Q: What is the target, and where is the site?

A: It is a DksA C4-type domain-containing protein from Bacillaceae, possibly just one domain of it. The site spans helices and loops, mixing hydrophobic patches with charged side chains. All structures and binding effects here are computed, not measured.

Q: Here is the target: MTDQNDKLFCLLQSLKDELSAYETNNEMIQTLIKEELSDIDCALSKWEDGYFGTCEQTGETLPESWLYTIPTLKSTDEWFDLRNYVKVSIPFN

And the starting binder, a nanobody: QVQLVESGGGMVQPGGSLRLSCAASGFTFSLYQMSWVRRAPGKGPEWVSSIGGDGDGILYADSVKGRFTISRDNAKNTLYLQMNSLKPEDTALYYCAKGNFLRRGLLLDWGQGTQVTVSS

Here is the predicted structure of the unmutated complex.
Amino acid sequence: MTDQNDKLFCLLQSLKDELSAYETNNEMIQTLIKEELSDIDCALSKWEDGYFGTCEQTGETLPESWLYTIPTLKSTDEWFDLRNYVKVSIPFN
Amino acid sequence: QVQLVESGGGMVQPGGSLRLSCAASGFTFSLYQMSWVRRAPGKGPEWVSSIGGDGDGILYADSVKGRFTISRDNAKNTLYLQMNSLKPEDTALYYCAKGNFLRRGLLLDWGQGTQVTVSS
């Protein structure tokens, strides 16, 4: 029987593998990859420590559907702050 | 090998509607968040909307909120974007992206795009 948390762990690991293997000469993309990998490692650490999916500000459980979109999500406030997403350059392959 | 094929673009008048589709293959579609990104002539890419693997967890850019609706059909491996109340500033090449739309907006797998042109 597969736990819903197993899906999120698989997603985090898949993302880590993809980003760790990505090669680029673009320094901005290199920096973004390092930052995303750091966030992924933080989420995996929370998984190991039993705190995955909790809001860092309140301690309350974050909605699971939000975590399927942003598995590195740290707080409720981050979910609603769309300015971070519209200001980030999105690289082409 | 990831494949993303967008369709449904075209020319419409201001106030019109279009529905974009993206056929996905080469990966476990239902596991991944998916995004729409657009690029207007002479501009860099602009994130439009994202949806989580289960069909919830939906986010929109402020510029399209209330007018565009993202959805997915995991049985058909297809991502959709319903665009209503279109404006000339919505003119762009619209891309489907398999995504690591994490907090940094890093999307590494993109389709070829479908052109949307809004003009009177």

Numbering is sequential along each chain, with no antibody scheme. What does F101L in the binder's CDR3 do?

A: Predicted binding is essentially unchanged. Neither phenylalanine nor leucine keeps a steady hold on the target in this comparison. The starting sequence remains the working design, the best so far, on which each variant is built and judged.

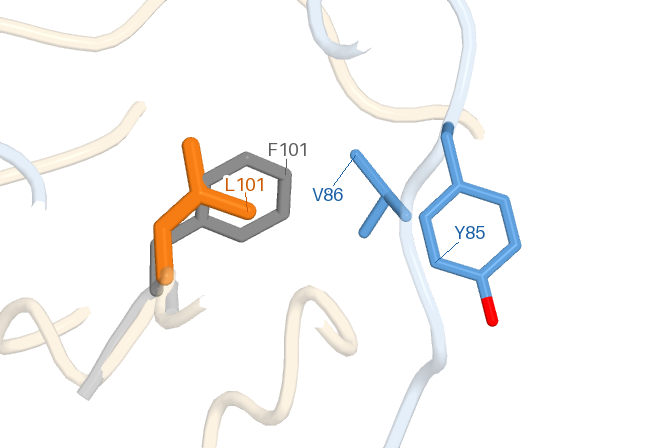
F101L near target Y85 and V86, with the old side chain gray, the new one orange and target residues blue. Here and below, any dashes link polar atoms that lie close in one sampled model; the text counts only contacts that most of the models share.

Q: What about G52H in CDR2?

A: It ranks about the same and is not kept. Glycine's backbone hydrogen bond to target T69 gives way to a histidine that hydrogen-bonds to T69 and rests against it. Binder G57 loses its own bond to T69, so gains and losses may cancel.

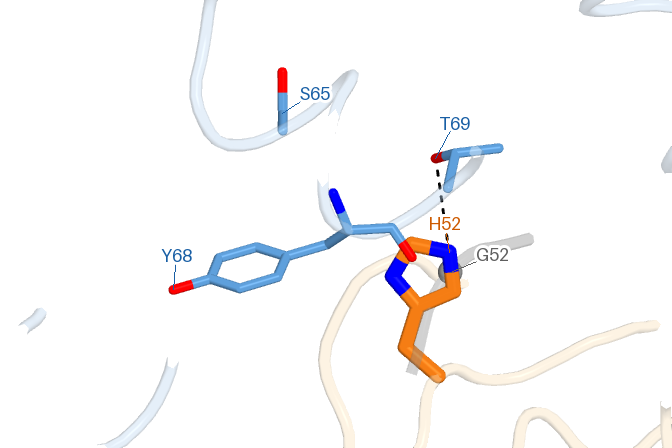
G52H with target S65, Y68 and T69.

Q: And L31W in CDR1?

A: Computed binding stays level, so leucine remains. It lies against target L11, whereas tryptophan lies against target K7. The larger ring appears simply to trade one contact for another.

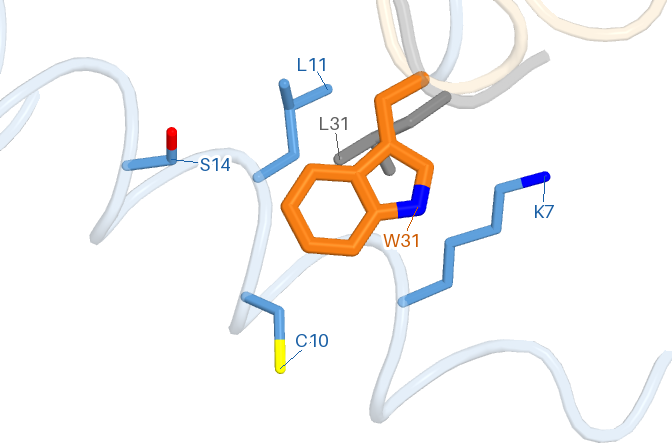
L31W with target K7, C10, L11 and S14.

Q: How does I58T in CDR2 fare?

A: It ranks higher and becomes the working design. Isoleucine and the smaller, more polar threonine both only graze target W79. Binder Y32 gains packing against target E18, but that also happens with F101L to no benefit, so the contacts leave this improvement unexplained.

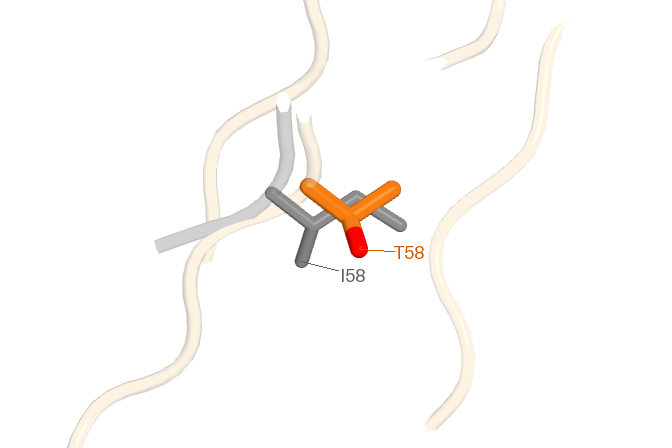
I58T, with no target residue close enough to be drawn.

Q: What happens with Q33Y/L108V, in CDR1 and CDR3?

A: Predicted binding is greatly reduced, and the pair is dropped. In the working design, Q33 brushes target T69 and L108 sits against target Y22. The variant cannot be placed reliably, so its contacts are unknown. Tyrosine might crowd its surroundings, or valine might fall short of Y22, but the two effects cannot be separated.

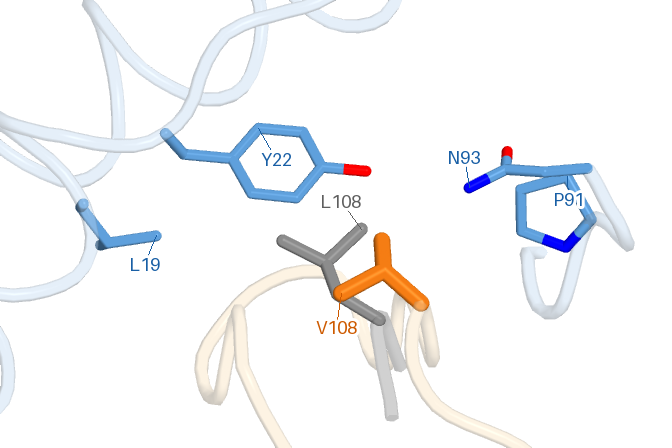
L108V with target L19, Y22, P91 and N93.

Q: What does Y32L do in CDR1?

A: It is predicted to destabilize the complex, so tyrosine stays. Its ring lies against target L11, L15 and E18, and it hydrogen-bonds to E18. Leucine only skims L11 and L15, while binder D109 ends up near the like-charged E18. This partly oily, partly acidic patch seems to suit a ring with a polar tip.

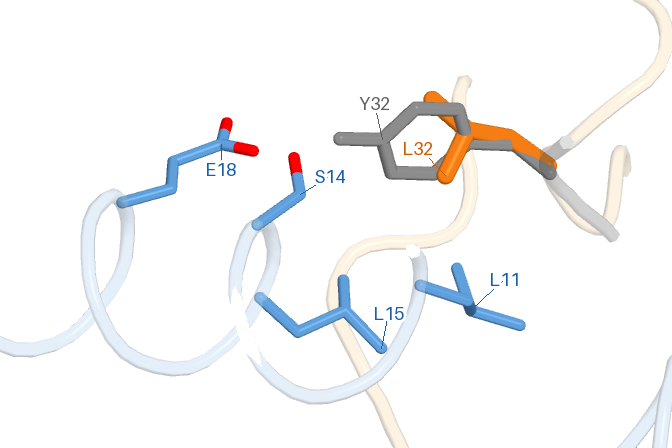
Y32L with target L11, S14, L15 and E18.

Q: And R103K in CDR3?

A: The ranking hardly moves, and arginine is retained. Both form salt bridges with target D39 and E78 while sitting near the positive target K74. Lysine adds packing against target I70, T72, E78 and L82 and a hydrogen bond to the T72 backbone, though framework contacts with target F92 disappear. Either positive side chain seems to serve.

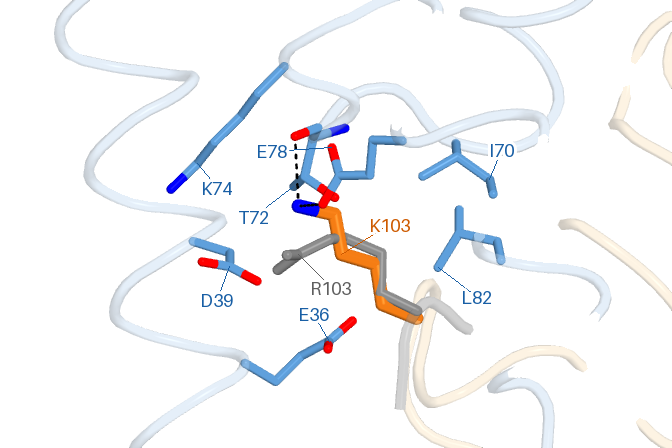
R103K with target D39, I70, T72, K74, E78 and L82.

Q: What about R103V?

A: Computed binding goes down, and the variant is set aside. Its position on the target is uncertain, but a short, neutral valine cannot make arginine's salt bridges to target D39 and E78. Together with lysine's result, this suggests that positive charge on a long side chain matters here.

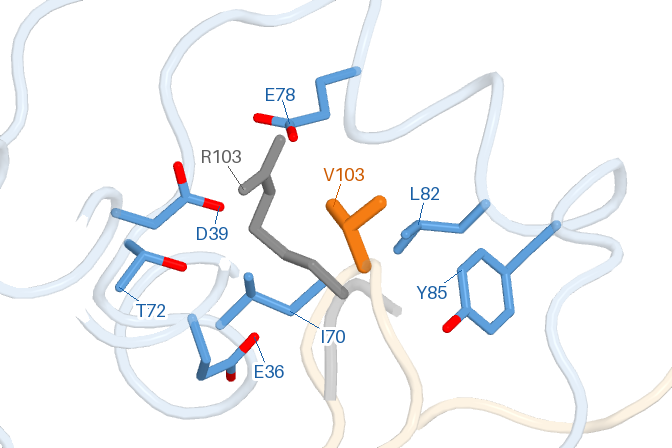
R103V with target D39, I70, T72 and E78.

Q: How does L108Q in CDR3 compare?

A: It ranks lower, so leucine stays against target Y22. No dependable arrangement emerges for the glutamine variant. A polar amide plausibly suits that aromatic ring less well than leucine's hydrocarbon does.

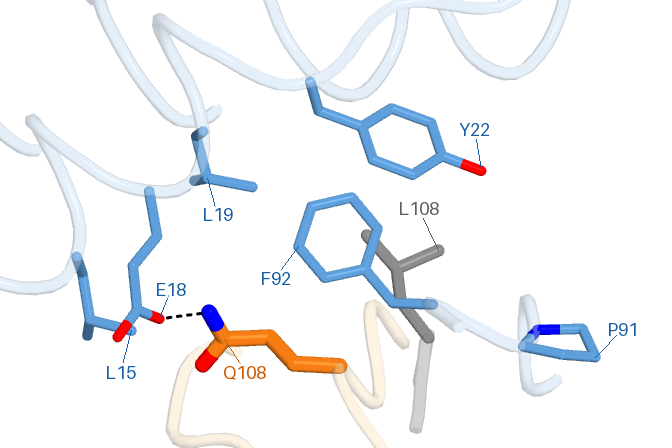
L108Q with target L15, E18, L19 and Y22.

Q: And L106M, in the same loop?

A: This variant is predicted to bind more weakly and is not kept. Leucine nestles against target I29, L32 and I33, a hydrophobic helical patch. Methionine is also hydrophobic, so leucine's branched shape may matter, though the new complex is too uncertain to show why.

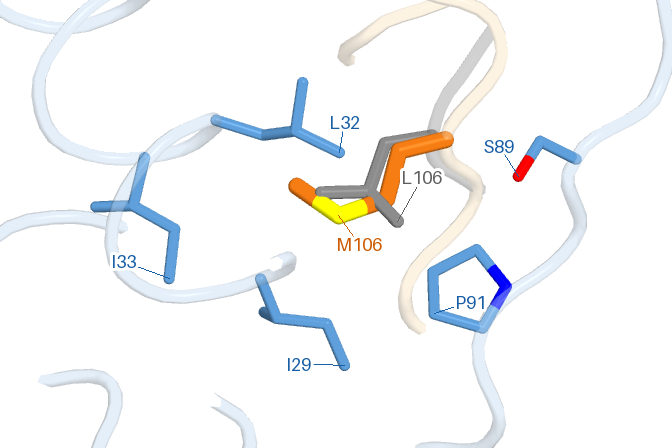
L106M with target I29, L32 and I33.

Q: What does S30D in CDR1 do?

A: It is predicted to stabilize the complex and joins I58T in the working design. Serine has no lasting target contact, whereas aspartate forms a salt bridge with target K7. That charge pair is the likely reason, although binder L107 also picks up contact with target I90.

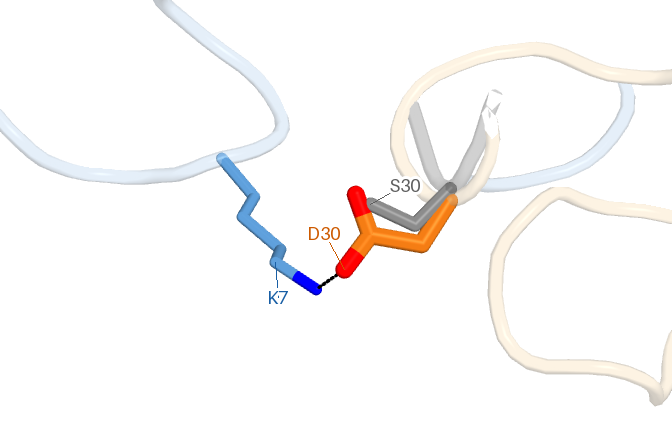
S30D with target K7.

Q: What about L31Y next door?

A: Predicted binding is reduced, so leucine remains. It now touches target K7, C10 and L11. Tyrosine keeps K7 and C10 but loses L11, and binder L107 loses target I90. Tryptophan also gives up L11, without penalty in the starting design, so that loss alone is an incomplete explanation.

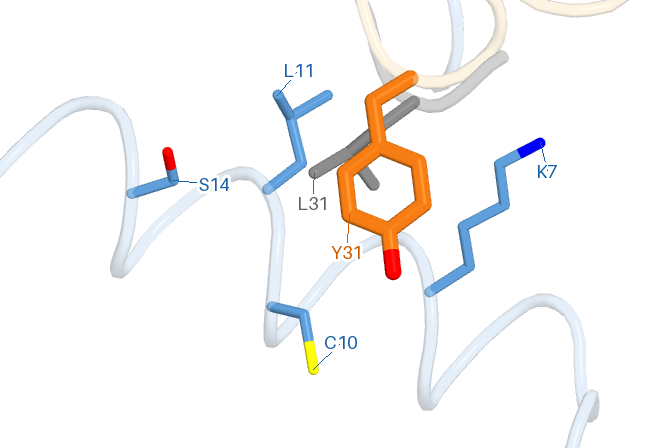
L31Y with target K7, C10, L11 and S14.

Q: How does F101M/L107F in CDR3 fare?

A: Computed binding goes up, and both replacements are carried forward. F101 at this stage touches only target E36, while methionine also reaches target L19 and I33. At binder position 107, leucine's contact with target I90 gives way to phenylalanine's with V88. Binder L106 loses target I33. Flexible methionine may fit better among the helices, and the ring may suit the hydrophobic loop, but neither can be credited alone.

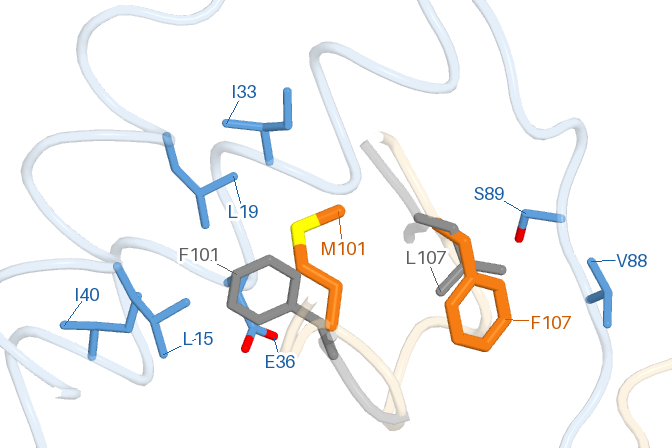
F101M/L107F with target L19, I33, E36 and V88.

Q: What happens with G57L in CDR2?

A: The variant ranks lower, and glycine stays. Leucine gains packing against target W79 but loses glycine's backbone hydrogen bond to target T69. Binder Q33 and G52 also let go of T69, and binder D56 of target S65. A bulky side chain here may push the loop out of place.

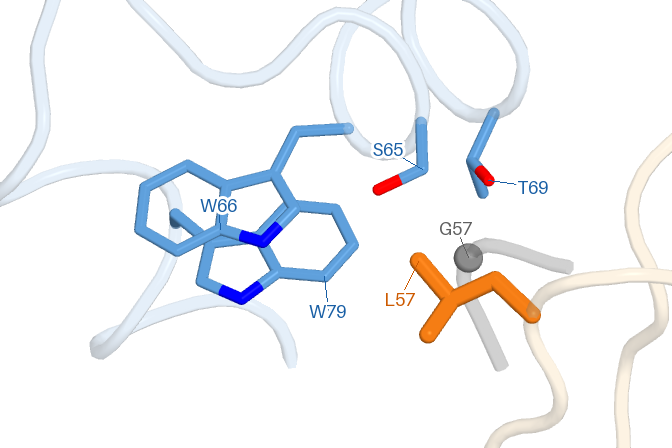
G57L with target S65, W66, T69 and W79.

Q: And Q33A in CDR1?

A: It is predicted to bind more tightly and enters the working design. Glutamine rests against target T69, while alanine only brushes Y68 and T69. However, binder N100 now hydrogen-bonds to the backbone of both. Binder R103 gains a bond to the target T72 backbone and is no longer close to K74, although it loses target I70 and binder M101 loses target I33. The small side chain may make room for its neighbors to bond.

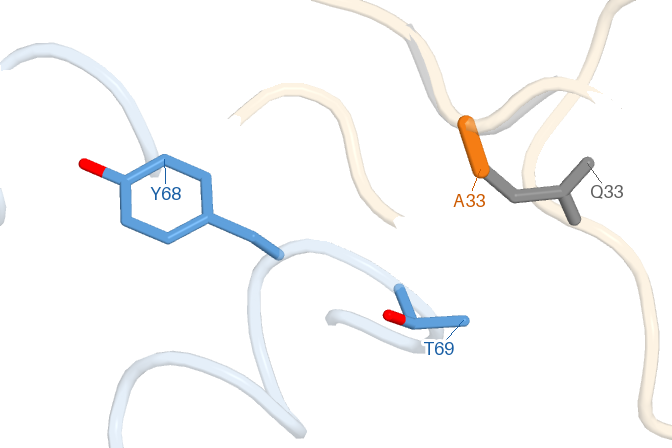
Q33A with target Y68 and T69.

Q: What does G57L do with Q33A in place?

A: Computed binding falls sharply, so glycine is retained. Leucine touches target S65, W66 and W79, but the backbone bonds from binder positions 52 and 57 to target T69 vanish again, as does binder D56's contact with S65. In both backgrounds, added packing seems a poor exchange for that arrangement.

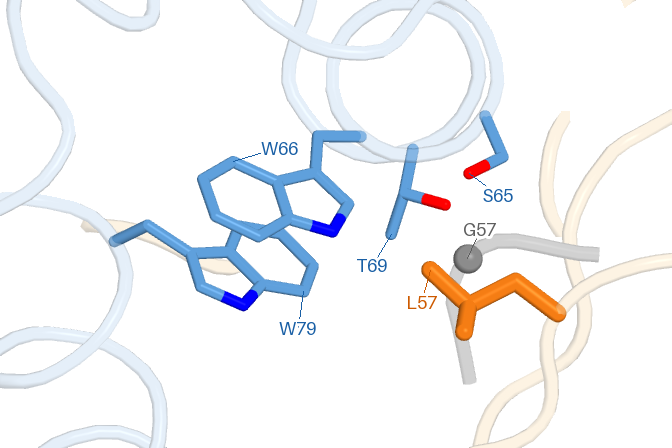
G57L with target S65, W66, T69 and W79.

Q: Which design ranks highest overall?

A: The one carrying S30D/Q33A/I58T/F101M/L107F, which ranks far above the start and has a confidently predicted interface. Its sequence is: QVQLVESGGGMVQPGGSLRLSCAASGFTFDLYAMSWVRRAPGKGPEWVSSIGGDGDGTLYADSVKGRFTISRDNAKNTLYLQMNSLKPEDTALYYCAKGNMLRRGLFLDWGQGTQVTVSS

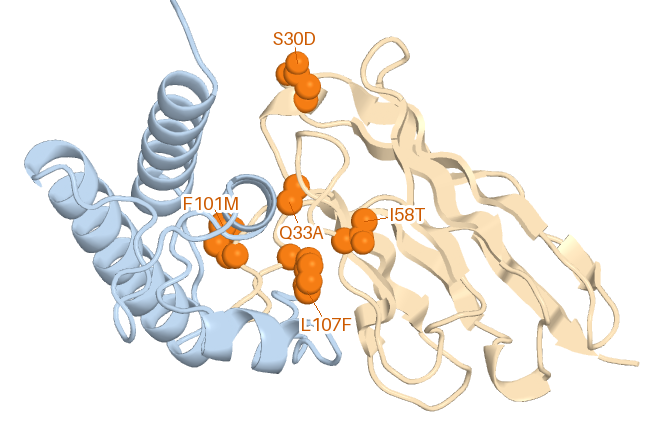
The whole final complex, with the target pale blue, the binder pale orange and side chains that differ from the start as orange spheres.

Q: What does this target want from a binder?

A: In CDR1, the predictions favor aspartate at 30 facing target K7, leucine at 31 and tyrosine at 32 around target L11, and a small residue at 33. In CDR2, they favor glycine at 57, whose backbone bonds to target T69, and threonine at 58 for unclear reasons.

In CDR3, they favor a long, positive side chain at 103 for target D39 and E78, leucine at 106 for the patch around target I29 and L32, and leucine at 108 for target Y22. Methionine at 101 and phenylalanine at 107 are supported as a pair. Binder K98 and R104 also form modelled salt bridges with the target's acidic residues, though no variant tests them.

The predictions argue against bulk at binder position 57, removing the charge at 103, losing the tyrosine at 32, and placing tyrosine at 31, methionine at 106 or glutamine at 108.